# Mutating a minibinder against a TonB C-terminal domain-containing protein

The target was a TonB C-terminal domain-containing protein from Cytophagales.

Target sequence: MKTIRLFFLLLCFCFSHQAFAQHVFPDVVDNCYLDQFVYETDEILAKLDNEKIIEVVTASWDEKTKKNAEGILGFQVLVDNRGTSCLMSIRNETNIKTKKMNLISSINDNLKWPRMQQKVSVIVVMEFKDGEITMKRMGTKDMKTLIEVGSEGN

Starting binder sequence: QPPEELTLRYPGVTLRYEGGKATLQATEPMDKRPMVDLFLLFEEVVENPDDEELREKLRKRIEEILASQ

All structures and binding outcomes described here came from computational prediction, and none was measured.

## Round 1: A22->S

Binder A22, in strand 3, only grazed target L146, I147 and E148. The serine variant was predicted to bind about as well as the starting design, which was retained. S22 formed a backbone hydrogen bond with target E148, an interaction that needs no particular side chain.

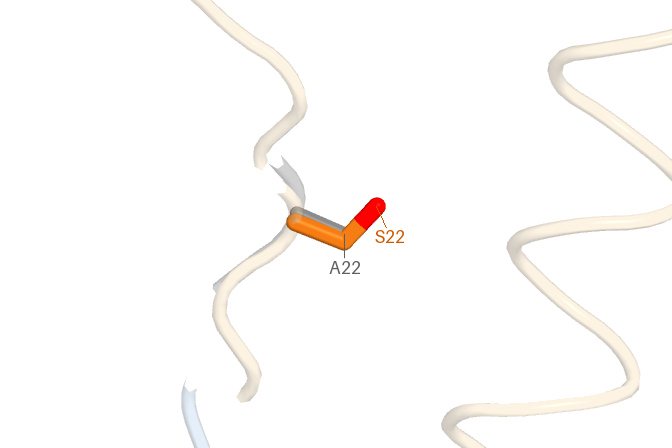
A22->S, with no target residue near enough to draw; close-ups show old side chains in gray, new ones in orange and target residues in blue. Only one of the repeated predictions is pictured each time, with dashes for its possible hydrogen bonds; the discussion ignores those that don't recur across predictions.

## Round 2: K21->D

The neighboring binder residue, K21, made marginal contact with target E148, G150 and S151. Aspartate was predicted to impair binding and was not kept. The variant could not be placed reliably, but a negative charge near target E148 may have been unfavorable.

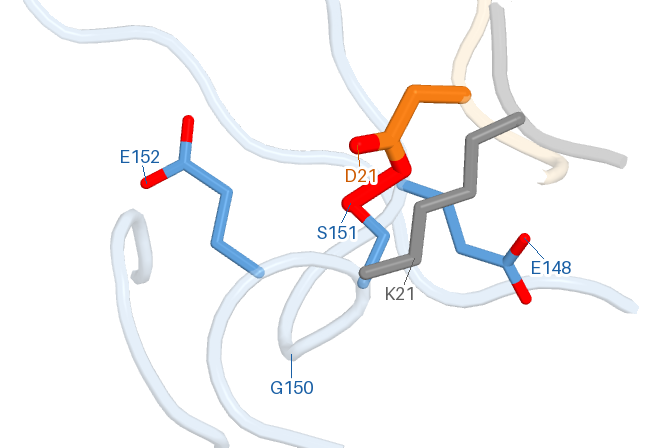
K21->D beside target E148, G150, S151 and E152.

## Round 3: E43->P

In binder helix 1, E43 packed against target K136 and formed a salt bridge with it, while lying near the like-charged target E148. Proline left predicted binding essentially unchanged and was not adopted. P43 made no lasting target contact, and binder M35 lost target M143. Relief from repulsion may have offset the missing salt bridge.

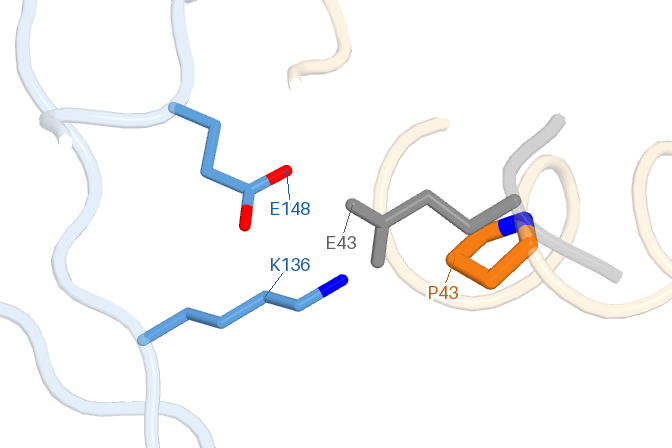
E43->P with target K136 and E148.

## Round 4: G20->V, A26->L and F39->A

Binder G20 brushed target E148, A26 packed and shared a backbone hydrogen bond with target K144, and F39 rested on target M138, L146, I147 and E148. The triple mutant underperformed in silico and was discarded. Its position on the target was uncertain. Removing the aromatic ring could have left a cavity, although either of the other mutations might have been responsible.

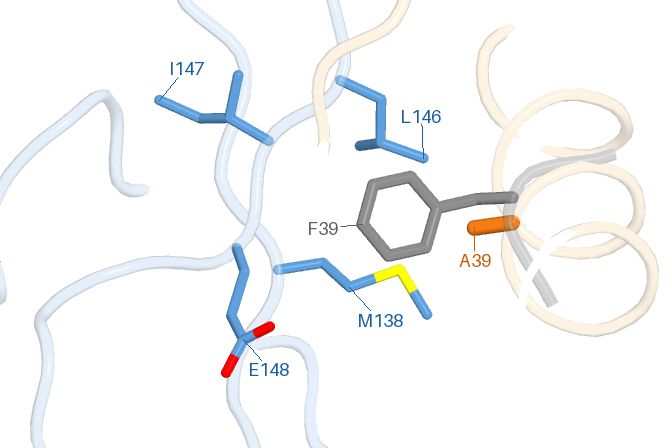
F39->A, overlaid on the earlier pose, with target M138, L146, I147 and E148.

## Round 5: P29->N

Binder P29, in the loop between strand 3 and helix 1, lay against target K144. The asparagine variant was expected to be a weaker binder and was set aside. No dependable binding arrangement emerged. Proline restricts the backbone and may have held this loop in a suitable shape.

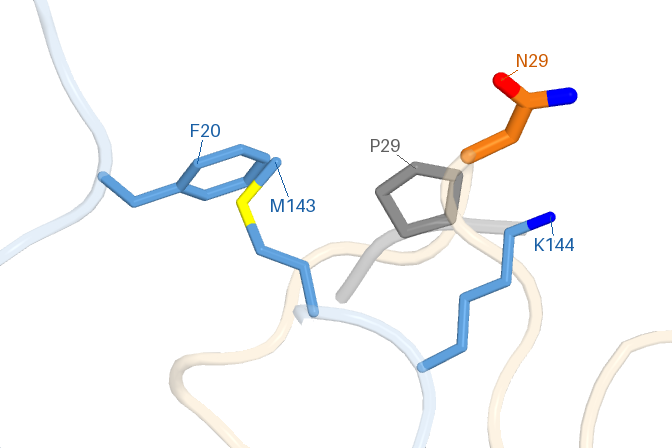
P29->N, overlaid on the earlier pose, near target F20, M143 and K144.

## Round 6: F39->I

Binder F39 covered target M138, L146, I147 and E148. Isoleucine performed comparably in silico, so the starting design remained in place. I39 reached only M138 and L146, while binder M35 lost target M143 and binder V36 lost target M138. An aromatic ring was apparently not essential here.

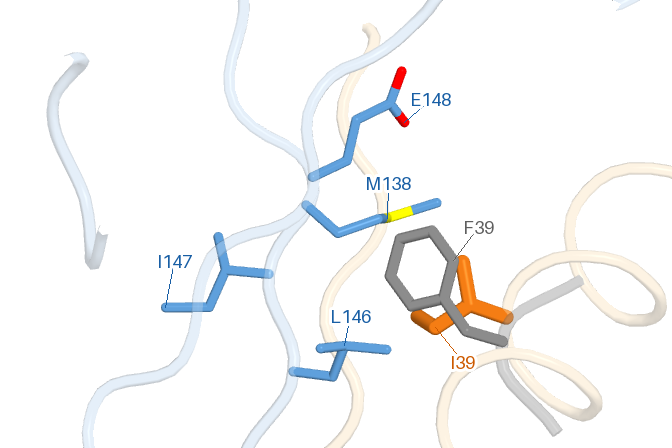
F39->I against target M138, L146, I147 and E148.

## Round 7: K32->R

Binder K32, early in helix 1, packed against target V24, Y39 and T140. Arginine was expected to have little effect on affinity and was not retained. It touched the same residues, consistent with both side chains using their hydrocarbon stems on this surface.

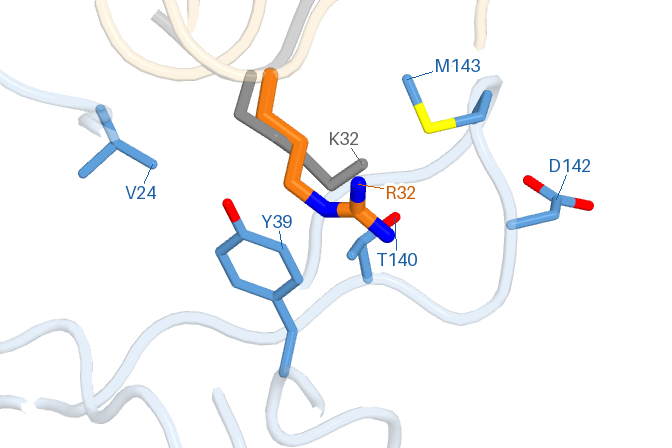
K32->R among target V24, Y39, T140, D142 and M143.

## Round 8: K32->L, V36->I and E43->D

Along binder helix 1, K32 touched target V24, Y39 and T140, V36 touched target F25, M138 and L146, and E43 paired with target K136. Together, the mutations were predicted to improve binding greatly, and this variant became the best design so far.

L32 kept the lysine's contacts and added target M143, I36 additionally reached target V24, and D43 preserved the salt bridge. Binder M35 lost target T145. Replacing a charge with leucine and enlarging valine by one carbon probably filled a mostly nonpolar surface better, but none of these mutations was tested alone.

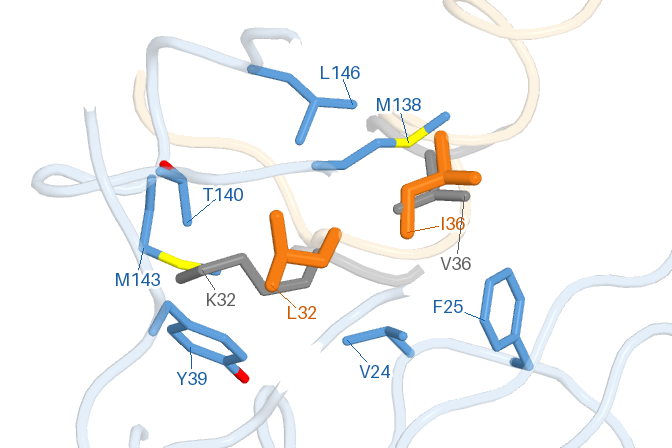
K32->L and V36->I with target V24, F25, Y39, M138, T140, M143 and L146.

## Round 9: A22->G, L24->D and R33->Q

Binder A22 and L24 formed backbone hydrogen bonds with target E148 and L146, respectively, and binder R33 packed on target V24 and P26. This combination was expected to reduce affinity sharply and was dropped. The complex could not be modelled with confidence. Glycine and aspartate both favor strands poorly and may have disturbed the backbone pairing, though the glutamine could also have contributed.

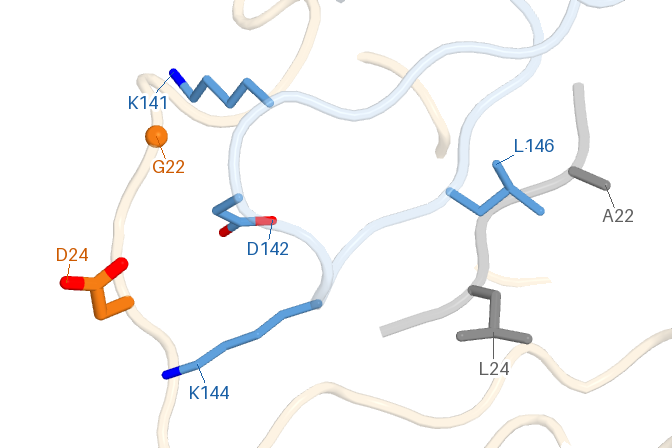
L24->D and A22->G, overlaid on the earlier pose, with target K141, D142, K144 and L146.

## Round 10: M30->F, D31->E and M35->T

Binder M30 shared a backbone hydrogen bond with target M143, D31 lightly touched target F20, A21 and M143, and M35 packed on target M143, K144 and L146. The variant was predicted to bind much more weakly and was not carried forward. It had no well-defined placement. Threonine lacks methionine's reach and is less suited to helices, but its effect could not be separated from the loop mutations.

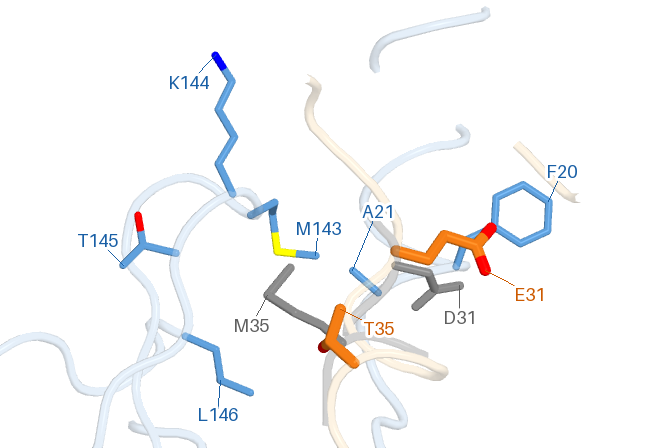
M35->T and D31->E, overlaid on the earlier pose, near target F20, A21 and M143 through L146.

## Round 11: F39->M

In the best design so far, binder F39 contacted target M138, L146 and I147. Methionine was expected to enhance affinity, and the mutation was carried forward.

M39 retained M138 and L146 and exchanged I147 for E148. Binder A22 gained packing on target E148, binder I36 on target I123, and binder M35 on target T145 in place of K144. A long, flexible nonpolar chain may have let the helix settle in a way that rigid phenylalanine and branched isoleucine did not.

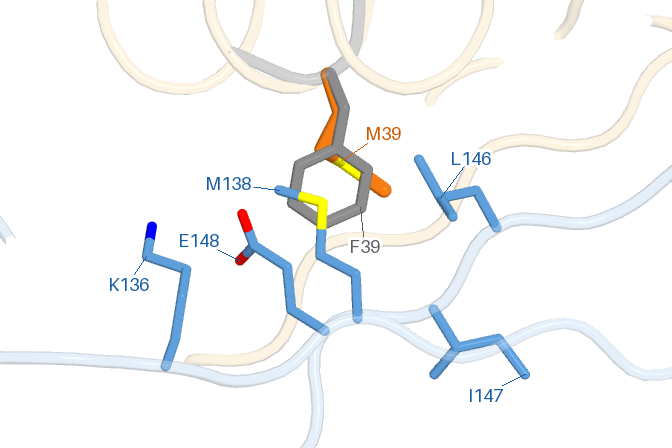
F39->M with target K136, M138, L146, I147 and E148.

## Round 12: E28->G, R33->M and M35->A

Binder E28 skimmed target M143 and K144, R33 rested on target V24, and M35 lay across target M143, T145 and L146. The triple mutant underperformed by a wide margin in silico and was discarded.

G28 remained peripheral, M33 met target P26 and R91, and A35 kept only L146. Binder T23, P29 and D31 also lost packing, although Q25 and M39 gained contacts. Reduced coverage at position 35 was a plausible cause, unproven in this combination.

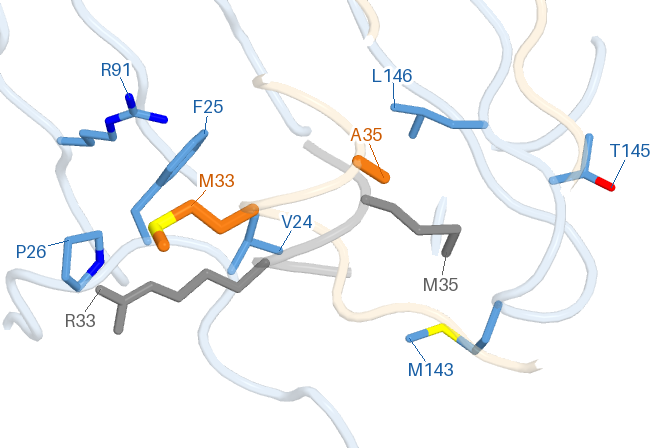
R33->M and M35->A with target V24, F25, P26, R91, M143, T145 and L146.

## Round 13: E28->S, R33->W and E47->Y

Binder E28 made slight contact with target M143 and K144, as did binder E47 with target K129, while R33 packed on target V24. The mutations were predicted to impair binding severely and were not adopted.

S28 just reached target K144, Y47 found no consistent partner, and W33 spread over target F25, I72, R91 and E93. Despite other new contacts, binder D31 lost target F20 and A21, and binder L32 lost target Y39. The bulky tryptophan may have displaced the start of the helix, though it was not tested separately.

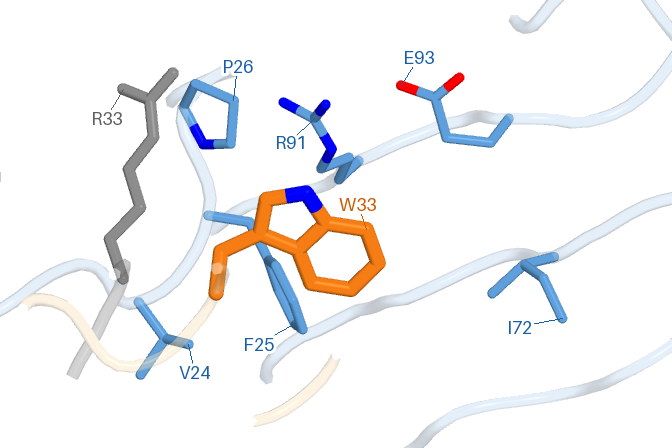
R33->W with target V24, F25, P26, I72, R91 and E93.

## Round 14: T27->D

Binder loop residue T27 was only loosely in contact with target K144. Predicted affinity hardly moved with aspartate, so threonine stayed. D27 made a hydrogen bond to K144 involving the backbone, and binder P29 gained target M143. Packing lost by binder M35, M39 and L40 may have cancelled these gains.

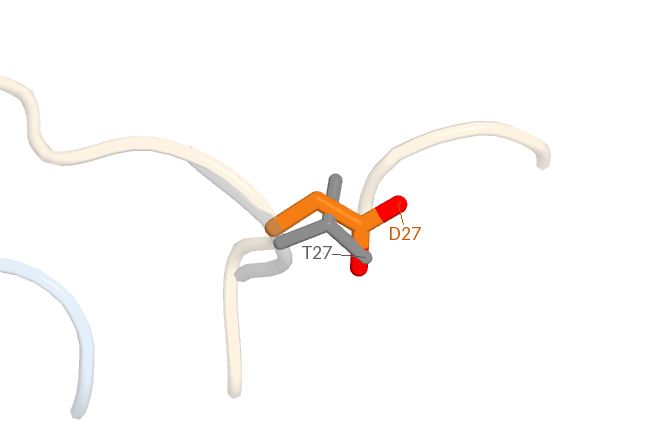
T27->D, with no target residue close enough to be drawn.

## Round 15: K21->R

Binder K21 sat at the fringe of target I147 and E148. The arginine variant matched the best design so far in silico without replacing it. R21 only brushed target E148, V149, G150 and N154. Unlike aspartate, it preserved the positive charge, which may explain why it was tolerated.

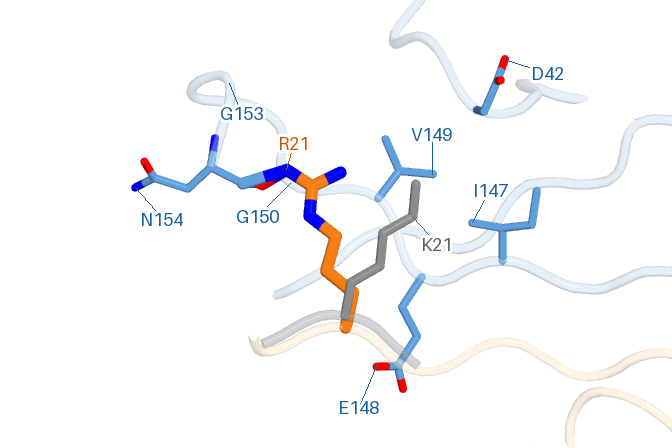
K21->R near target D42, I147, E148, V149, G150, G153 and N154.

## Round 16: M39->R

Binder M39 packed on target M138, L146 and E148. With arginine, the design was predicted to bind more weakly, and methionine was retained.

R39 still touched M138 and L146 and formed a salt bridge with E148, but it also approached the positive target K136. Binder A22 lost its backbone hydrogen bond and packing with E148. Repulsion and poorer strand pairing probably outweighed the salt bridge and scattered gains elsewhere.

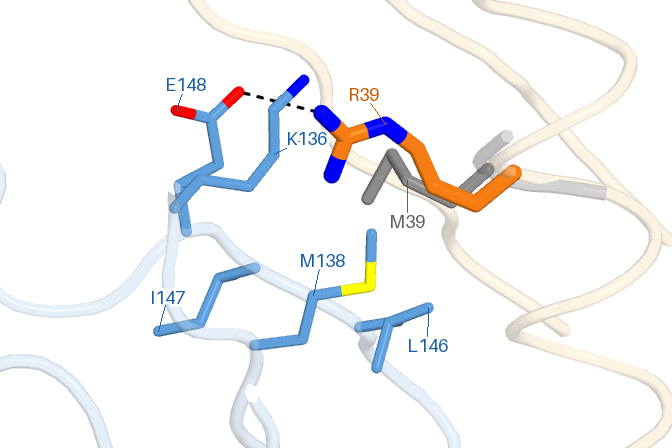
M39->R with target K136, M138, L146, I147 and E148.

## Round 17: M30->V

Binder M30 was linked to target M143 by a backbone hydrogen bond. The valine variant underperformed in silico and was set aside. That bond survived and binder Q25 gained one to target T145, but binder D31 lost its bond to the backbone of target A21, and binder M35 lost target T145. Branching near the backbone may have shifted the loop.

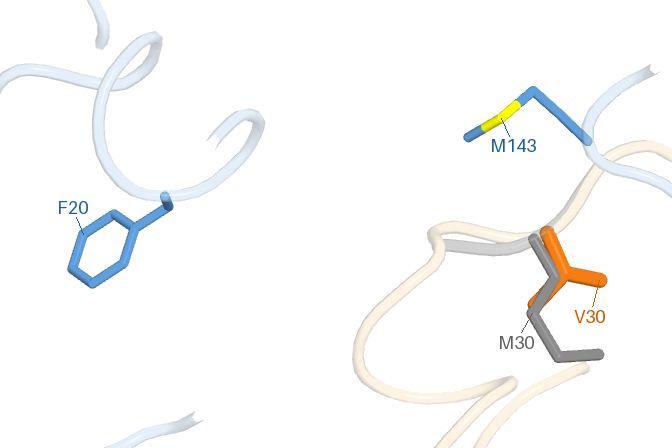
M30->V beside target F20 and M143.

## Round 18: M35->E

Binder M35 covered target M143, T145 and L146. Glutamate was expected to make a far weaker binder and was not kept. E35 left that patch and formed a salt bridge with target R91, while binder M30 and D31 lost their hydrogen bonds to the target. The cost of burying a charge in place of nonpolar packing probably pushed the binder into a different position.

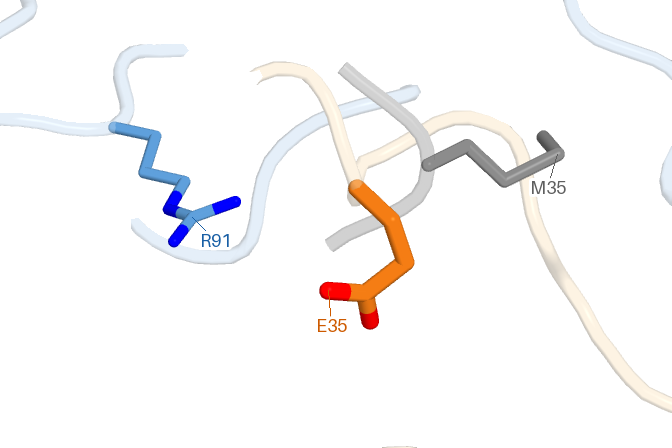
M35->E with target R91, the earlier binder overlaid on the new pose.

## Round 19: M35->S

The same binder methionine, lying on target M143, T145 and L146, was replaced with serine. This mutation was expected to reduce affinity greatly and was discarded. S35 scarcely reached L146, binder D31 lost target F20 and A21, and binder I36 lost target M138. Since an uncharged replacement also fared poorly, methionine's nonpolar bulk itself appeared to matter.

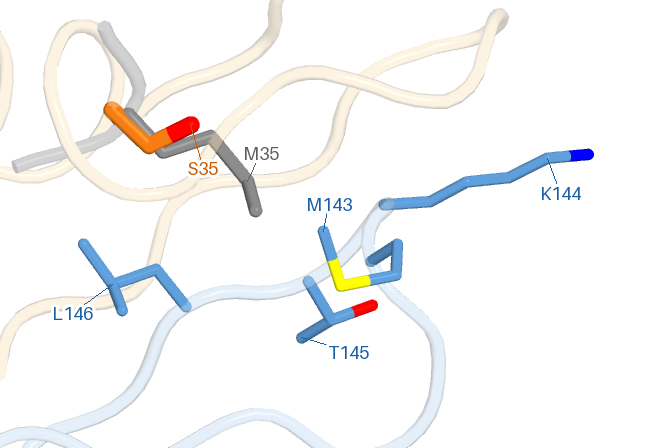
M35->S with target M143, K144, T145 and L146.

## What the predictions favor for this target

The best design overall came from round 11. It carried K32->L, V36->I, F39->M and E43->D and was predicted to bind far more tightly than the starting design, with a confidently modelled interface.

Final binder sequence: QPPEELTLRYPGVTLRYEGGKATLQATEPMDLRPMIDLMLLFDEVVENPDDEELREKLRKRIEEILASQ

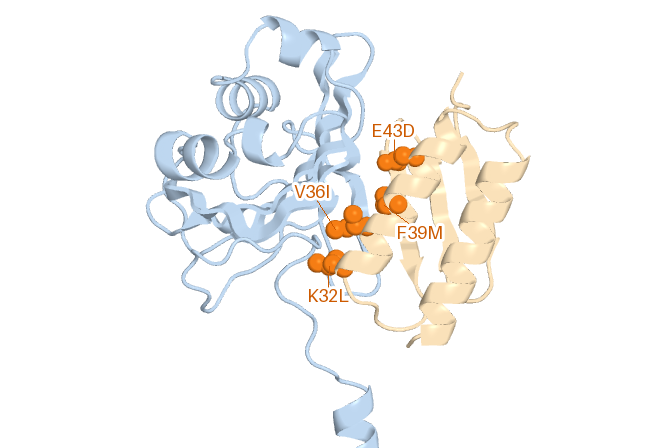
The final complex, with the target in pale blue, the binder in pale orange and side chains that differ from the start as orange spheres.

The predictions favor a binder strand paired with the target's backbone, through binder A22, L24 and A26 opposite target E148, L146 and K144. In the following loop, they favor proline at 29 over asparagine and methionine at 30 over valine.

They also favor a nonpolar helix face. Binder L32 and I36, introduced together with D43, covered target V24, F25, Y39, I123, M138 and their neighbors. Methionine was preferred at binder position 35, over target M143, T145 and L146, and at position 39, over target M138 and L146. Binder L40 extended this face to target V125. At its edges, binder D37 and D43 paired with target R91 and K136, although a salt bridge at 43 appeared dispensable in the starting design.

The predictions argue against small or charged residues at binder position 35, arginine at 39 and aspartate at 21. New salt bridges did not compensate for disturbed packing or lost backbone hydrogen bonds.